User: The target is a sensory transduction regulator from Deinococcus.

Target sequence: MTEQKAVKVARPRSRTAVVKEAVSPMIALRTMLEAHGFSVQDDPEVGLSFMFEGGQYYLPLQSGDQEFYHLLFPNFWALDSDEEYGRALFACDAVNREAKLVKVHTAKSDVWAGVEALHASPEAFIAQLPRYLVLVQEAVRAFREVMLAALEEIEVAAGVS

Starting nanobody, numbered sequentially: QVQLQESGGGLVQPGGSLRLSCAASGRIPSRDIVSWFRQAPGKEREFVATANWSSDSAFYADSVQGRFTVSRDNAKNTVYLQMNSLKPEDTAVYYCAIREIGGLGSSSRYWGQGTQVTVSS

Co-folded model of the target and the binder:
């Protein structure tokens, strides 16, 4: 257990910097998520994760831009063939043309959805998180609907209904 | 209720081109999809292409990939099927259809009346 280096009491560098370095955006996010009743997992390679309405969502590790926040819903549709991959690209475009704030895209052999947004603080992001979760769920539902509709077009034409 | 009218079919030589039109009589929601199908005499109806009504993004049957392209003219409320490098096996009646996203299978699809394409020497 080598975390003691990261947990040691931070030495003051400057009066203002000491306060900011003691409370990182990720620590603040975890604290606020737990205060709202989420069971949060902290993965040092990925970031925070939590369950919401049967799905596992992620807040990836903060980048150098401290105003950038990312809600990620990865791997919600596995892609098992070239035909399915082609339909997924079509479905991603169909959804992204209409979805507010959400990007849906292929990643390797899966489909991902996420919201990327700028906020002045972790508190501001958390205040919007319920809305972002709804937007992601709506985009995922729309993606699934397009995938199934496109498959039915192929199957009806082939006499398979 | 929206009505669909295909046009632009005709007789063309192998290797030639045709552009089919699918004109809608009323507003189509931007999320709805348009599909092209074809049916040759004595054969089952075959999927050709599916596109979003509001975009050029499309998915094609393998038999036409790279030769057929969907496009649109928003001002005319019309979707096109550009058919290049035509072959005798492309001979068929071509149909367009609109499918509502979130509809219940075939009951939510609107069909046009079809336009004949004949590829022959």
């Amino acid at each position: 257990m080598t975390e003691q280096k990261a947990v040691k009491v931070a030495r003051p560098r400057s009066r203002t910097a000491v306060v900011k370095e003691a409370v990182s955006p990720m620590i603040a996010l975890r604290t606020m998520l737990e205060a709202h009743g989420f069971s949060v997992q902290d993965d040092p390679e990925v970031g925070l994760s939590f369950m919401f309405e049967g799905g596992q969502y992620y807040l990836p590790l903060q980048s150098g831009d401290q105003e950038f926040y990312h809600l990620l819903f990865p791997n919600f549709w596995a892609l098992d063939s070239d035909e399915e991959y082609g339909r997924a690209l079509f479905a991603c475009d169909a959804v992204n043309r209409e979805a507010k704030l959400v990007k849906v895209h292929t990643a390797k052999s899966d489909v991902w959805a996420g919201v990327e947004a700028l906020h002045a603080s972790p508190e501001a992001f958390i205040a919007q998180l319920p809305r972002y979760l709804v937007l992601v769920q709506e985009a995922v539902r729309a993606f699934r609907e397009v995938m199934l509709a496109a498959l039915e077009e192929i199957e009806v034409a082939a006499g398979v209904s | 209720q929206v009505q669909l009218q295909e046009s632009g079919g005709g007789l063309v030589q192998p290797g030639g081109s045709l552009r089919l039109s699918c004109a809608a009589s009323g507003r189509i929601p931007s999320r709805d999809i348009v599909s092209w199908f074809r049916q040759a005499p004595g054969k089952e109806r075959e999927f050709v292409a599916t596109a979003n009504w509001s975009s050029d993004s499309a998915f094609y049957a393998d038999s036409v990939q790279g030769r057929f392209t969907v496009s649109r003219d928003n001002a005319k409320n019309t979707v096109y099927l550009q058919m290049n490098s035509l072959k005798p096996e492309d001979t068929a009646v071509y149909y367009c259809a609109i499918r509502e996203i979130g509809g219940l299978g075939s009951s939510s699809r609107y069909w046009g009346q079809g336009t004949q394409v004949t590829v022959s020497s």

Advisor: All structures and effects here are computed, and none has been checked by experiment.

User: The binder's F59, in CDR2, rests against the target's R87 and I154. How does F59L affect affinity?

Advisor: Predicted affinity increases, and this mutant becomes the baseline. L59 keeps R87 and trades I154 for F90, while the binder's I33 gains target A149. Leucine probably fits beside F90 better than a rigid ring does.

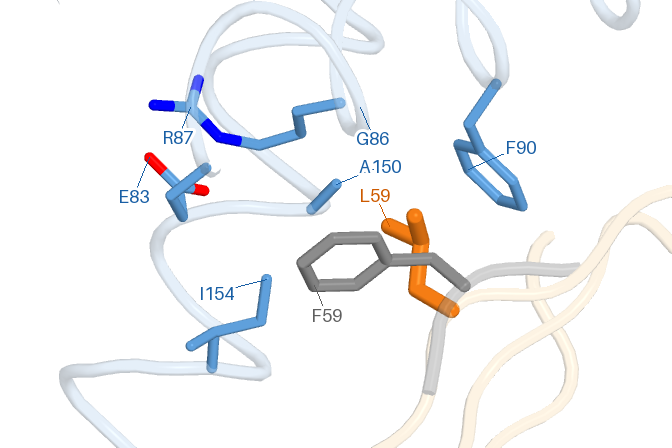
F59L near target R87, F90 and I154, with the old side chain gray, the new one orange and target residues blue. These views use one predicted model apiece and draw its polar contacts as dashes; the description keeps to bonds found in a majority of the models.

User: In this baseline, CDR2's S55 hydrogen-bonds to target D93 and touches R97. What does S55V do to binding strength?

Advisor: Modelled binding strength decreases. V55 makes no lasting contact, and the binder's N52 and S54 lose contacts too, although its D56 gains a salt bridge to R97. Branched valine may unsettle this turn.

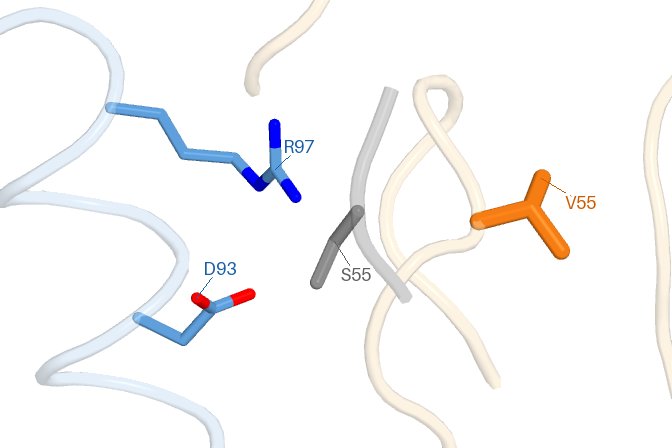
S55V beside target D93 and R97.

User: Binder D56 has no stable contact, and L59 lies against target R87 and F90. Is D56R with L59G deleterious?

Advisor: Yes, severely so in the prediction, which gives no reliable bound structure. Glycine removes the leucine's packing, and arginine may be repelled by target R97, but their effects cannot be separated.

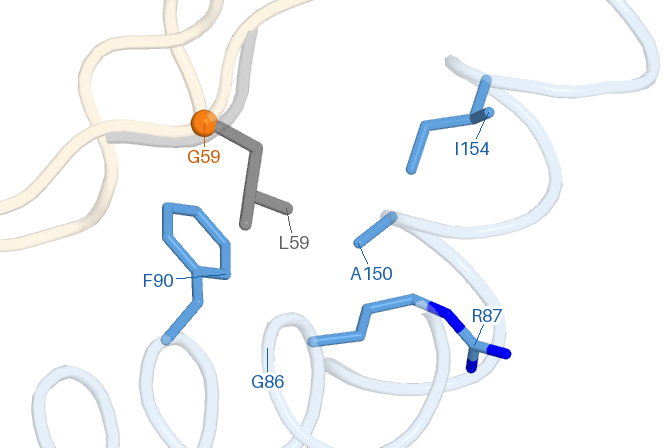
L59G overlaid on the earlier pose, near target R87 and F90.

User: CDR3's R99 touches target A149 and forms salt bridges with E152 and E153. How does R99K affect affinity?

Advisor: There is no discernible predicted effect, so the baseline stays. K99 still touches all three, bridging only to E152. Either positive side chain seems to suit this acidic patch.

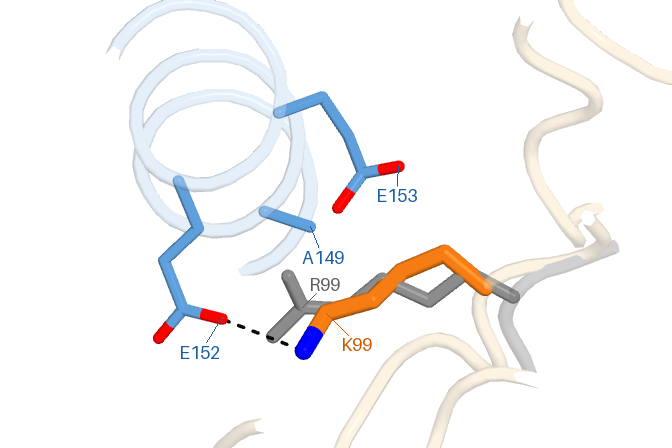
R99K with target A149, E152 and E153.

User: CDR1's I33 contacts target F90, A149 and E153, and CDR3's I101 contacts E145. What is the impact of I33L with I101V?

Advisor: Computed binding strength increases, and both mutations join the baseline. L33 exchanges E153 for A150, V101 adds V146, and the binder's framework F37 gains V156. Better nonpolar packing is a plausible reason, though neither mutation is tested alone.

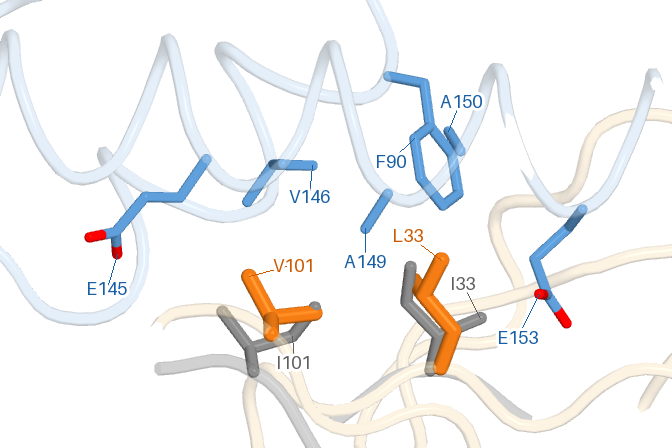
I33L and I101V among target F90, E145, V146, A149 and A150.

User: CDR1's S30 hydrogen-bonds to target E98, and L33 sits against F90, A149 and A150. Is S30T with L33W deleterious?

Advisor: Yes, it is predicted to be highly deleterious, and the binder cannot be placed with confidence. Threonine retains a hydroxyl, so I suspect tryptophan overfills the space at 33, but the pair leaves that unproven.

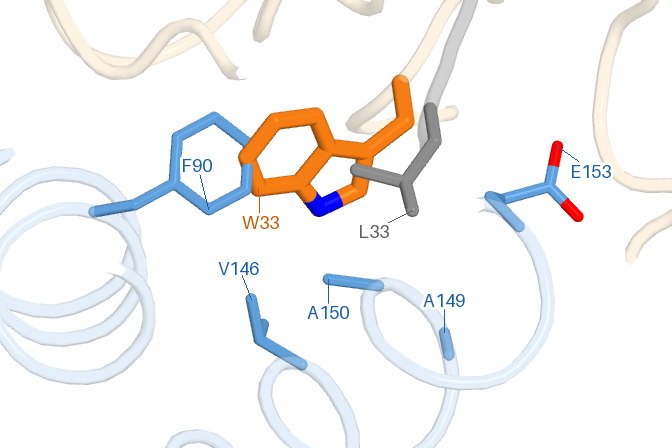
L33W superimposed on the earlier pose, near target F90, A149 and A150.

User: In CDR2, A51 grazes target F90 and N52 rests on it. How do A51F and N52I together affect affinity?

Advisor: Expected affinity falls sharply, with no dependable binding arrangement. The aromatic ring or the branched isoleucine may crowd the loop against F90.

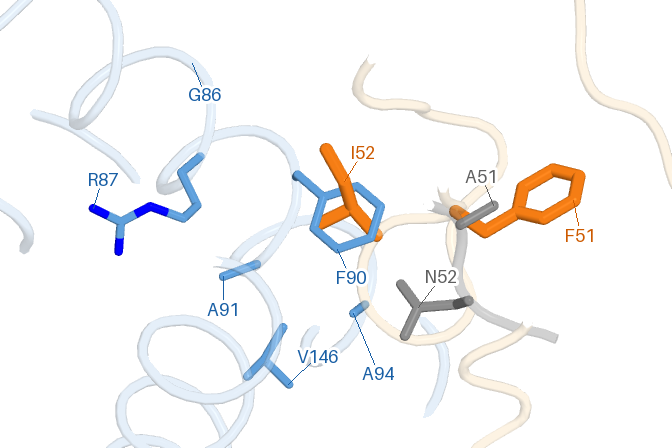
A51F and N52I laid onto the earlier pose, near target F90 and A94.

User: Binder A51 and S57 both brush target F90, and S57 also brushes D93. What does A51M with S57L do?

Advisor: Modelled binding strength is essentially unaffected, and the baseline stands. M51 still only skims F90, while L57 packs against F90 and D93. Position 51 can evidently hold a larger, flexible residue, but the added contact at 57 brings no net gain.

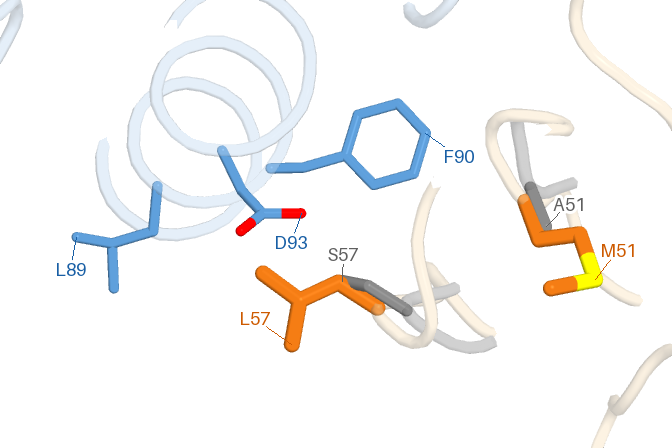
A51M and S57L beside target F90 and D93.

User: Binder L59 contacts target R87 and F90, while R99 touches A149, E152 and E153, bridging to E152. Is L59F with R99K deleterious?

Advisor: Yes, it is predicted to be deleterious, even though F59 adds G86 and I154 and K99 keeps the arginine's contacts. R99K was neutral earlier and F59L helped, so phenylalanine is the likely cause. More contacts need not mean a better fit.

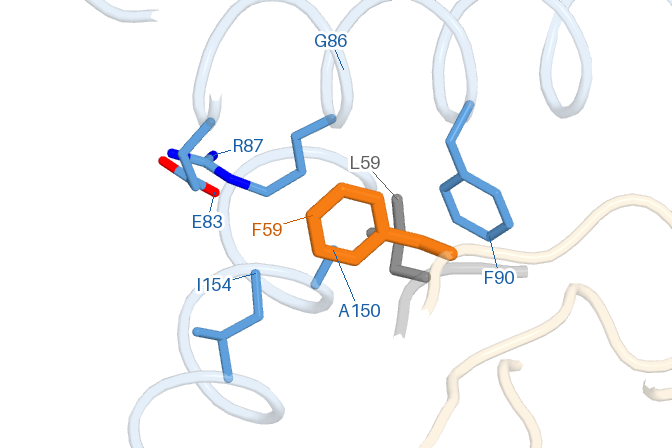
L59F among target G86, R87, F90 and I154.

User: In CDR2, N52 touches target F90, S54 makes a backbone hydrogen bond to R97, and S55 lightly contacts D93 and R97. Binder R99 pairs with E152. How do N52A, S54R, S55G and R99K together affect affinity?

Advisor: Predicted affinity increases, and all four enter the baseline. A52 and G55 make only faint contact, R54 keeps the backbone bond, and K99 keeps the salt bridge. New links join binder D56 to target R97, S57 to D93, and the G105 backbone to E152. Smaller residues may let CDR2 settle against the helix, though no single mutation can be credited.

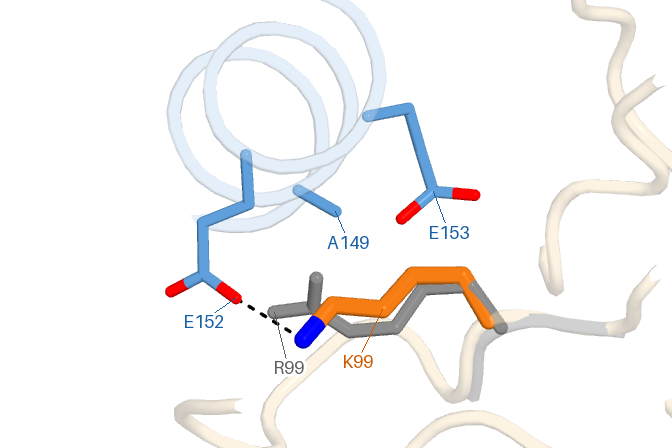
R99K next to target A149, E152 and E153.

User: CDR1's S35 hydrogen-bonds to target E153. In CDR3, G102 grazes E145 and the G105 backbone binds E152. What is the impact of S35E, G102A and G105L?

Advisor: Computed binding strength drops steeply, and no credible complex emerges. E35 would face another negative charge at E153, and replacing the glycines may restrict CDR3's shape. Any of these could be responsible.

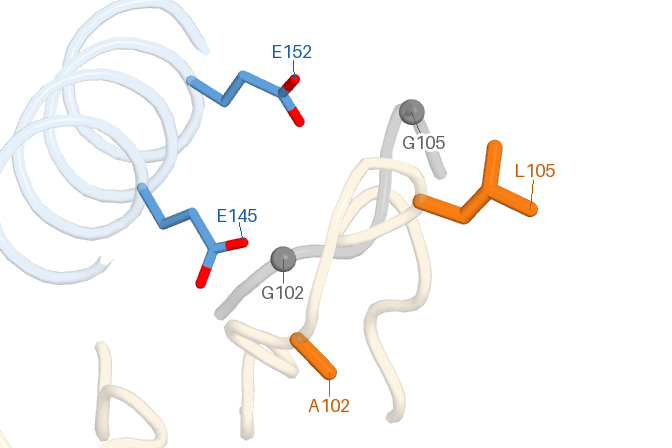
G102A and G105L overlaid on the earlier pose, near target E145 and E152.

User: CDR3's E100 has no persistent target contact. Is E100N deleterious?

Advisor: No, it is predicted to be neutral and is not carried forward. N100 also stays clear of the target, which probably explains why losing the charge matters little.

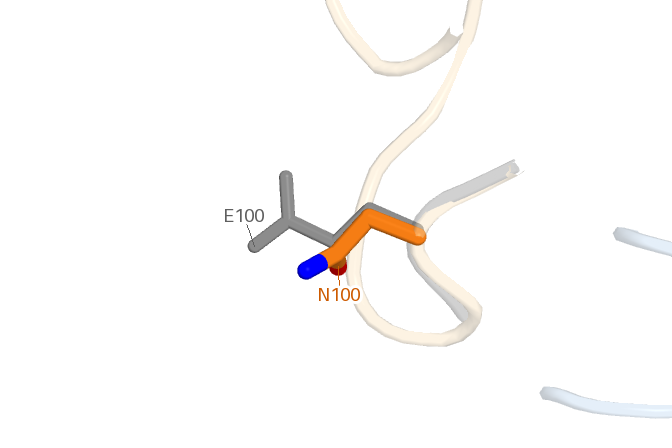
E100N, with no target residue near enough to draw.

User: Binder V101 lies against target E145 and V146, and G102 just reaches E145. How does V101F with G102L affect affinity?

Advisor: Expected affinity decreases greatly. Both positions keep their partners, while the binder's S30 loses its hydrogen bond to E98. These contacts hardly explain so large a drop, though the added bulk may strain CDR3.

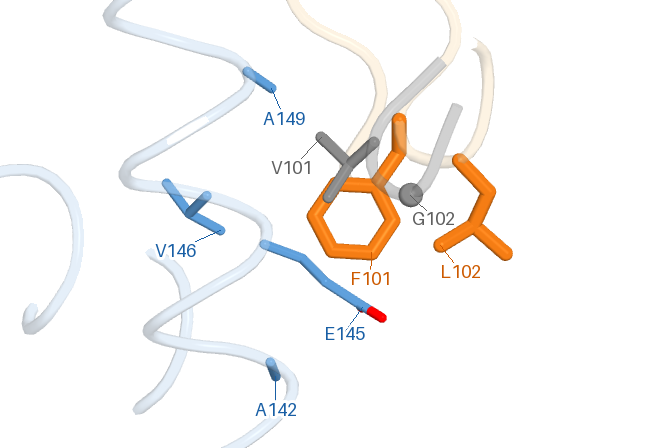
V101F and G102L near target E145, V146 and A149.

User: CDR3's L104 makes marginal contact with target E152. What does L104K do to binding strength?

Advisor: Modelled binding strength is about the same, so the baseline is unchanged. K104 remains at the fringe of E152 and forms no salt bridge. A nearby opposite charge is apparently not enough.

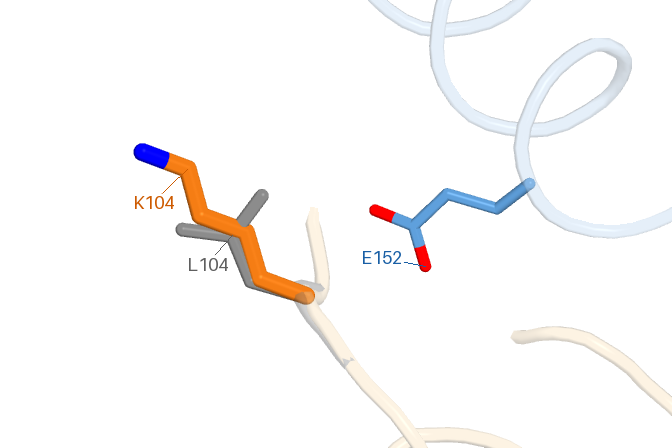
L104K beside target E152.

User: CDR1's R31 forms a salt bridge with target E98 and touches V146. Binder V101 contacts E145 and V146, and L104 skims E152. Is combining R31L, V101I and L104K deleterious?

Advisor: No, it is predicted to be advantageous, and this mutant becomes the baseline. L31 packs against A94 and E98, I101 adds A149, and K104 stays peripheral. The binder's S30 still touches E98 but loses its hydrogen bond. Since L104K alone was neutral, the gain probably comes from nonpolar packing at 31, 101 or both.

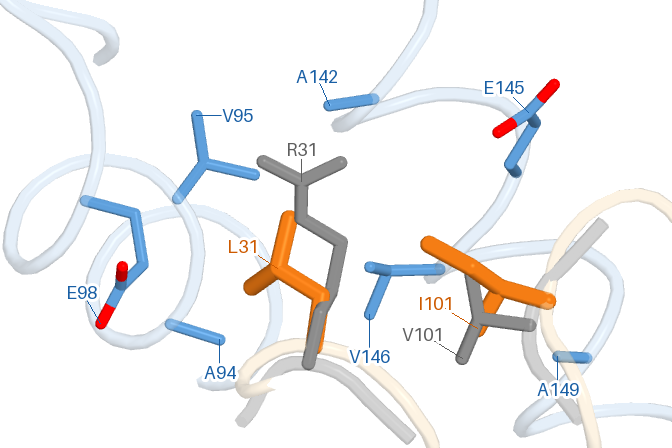
R31L and V101I among target A94, E98, E145, V146 and A149.

User: The binder's R54 backbone binds target R97, L59 contacts R87 and F90, and CDR3's R109 pairs with E153. How do R54L, L59P and R109K affect affinity?

Advisor: Predicted affinity decreases sharply, and the binder adopts a different pose. L54 now meets target P60, L72 and W112, P59 meets L61, and K109 pairs with E45. Proline may distort the strand and remove the leucine's packing, but the other mutations could contribute.

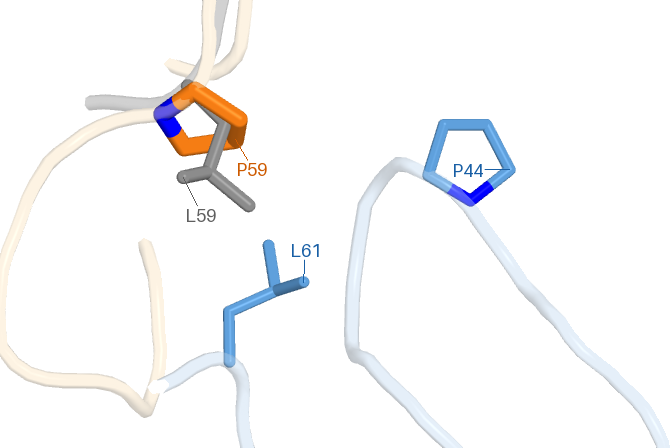
L59P with the old binder laid onto the new pose, near target P44 and L61.

User: Which design is best overall, and what does this target want?

Advisor: The best is the last baseline, predicted to bind far better than the start and with a confidently modelled interface. It carries R31L, I33L, N52A, S54R, S55G, F59L, R99K and L104K, with isoleucine restored at 101.

Final sequence: QVQLQESGGGLVQPGGSLRLSCAASGRIPSLDLVSWFRQAPGKEREFVATAAWRGDSALYADSVQGRFTVSRDNAKNTVYLQMNSLKPEDTAVYYCAIKEIGGKGSSSRYWGQGTQVTVSS

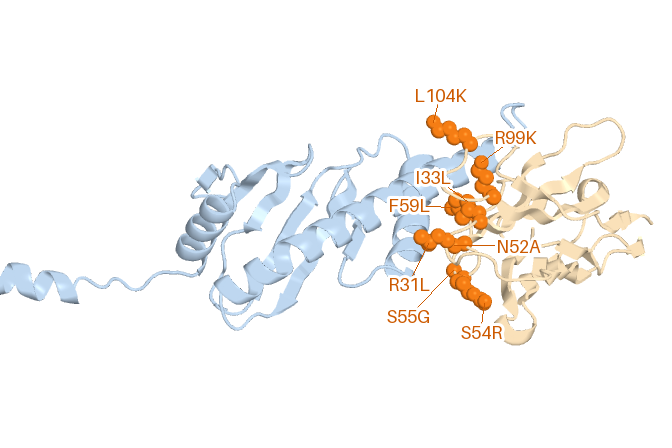
The final complex, with the target pale blue, the binder pale orange and side chains that differ from the start as orange spheres.

The predictions favor medium-sized aliphatic side chains against the target's helices: binder L59 on R87 and F90, L33 on F90, A149 and A150, L31 on A94 and E98, and I101 on E145, V146 and A149. Leucine at 59 has the most direct support. Framework F37 and F47, never varied, cover target E153, I154 and V156.

Around that core, they favor complementary polar groups. Target E152 and E153 take lysine or arginine at binder 99, along with R109, the S35 hydroxyl and the G105 backbone. Target D93 and R97 take a CDR2 with small residues at 52 and 55, bonding through S57, D56 and the backbone at 54. Binder positions 100 and 104 tolerate the changes tried.

The predictions disfavor valine at 55 and phenylalanine at 59. With less certainty, because these come in combinations, they also argue against aromatics at 33, 51 and 101, glycine or proline at 59, an acid at 35, and replacing the glycines at 102 and 105.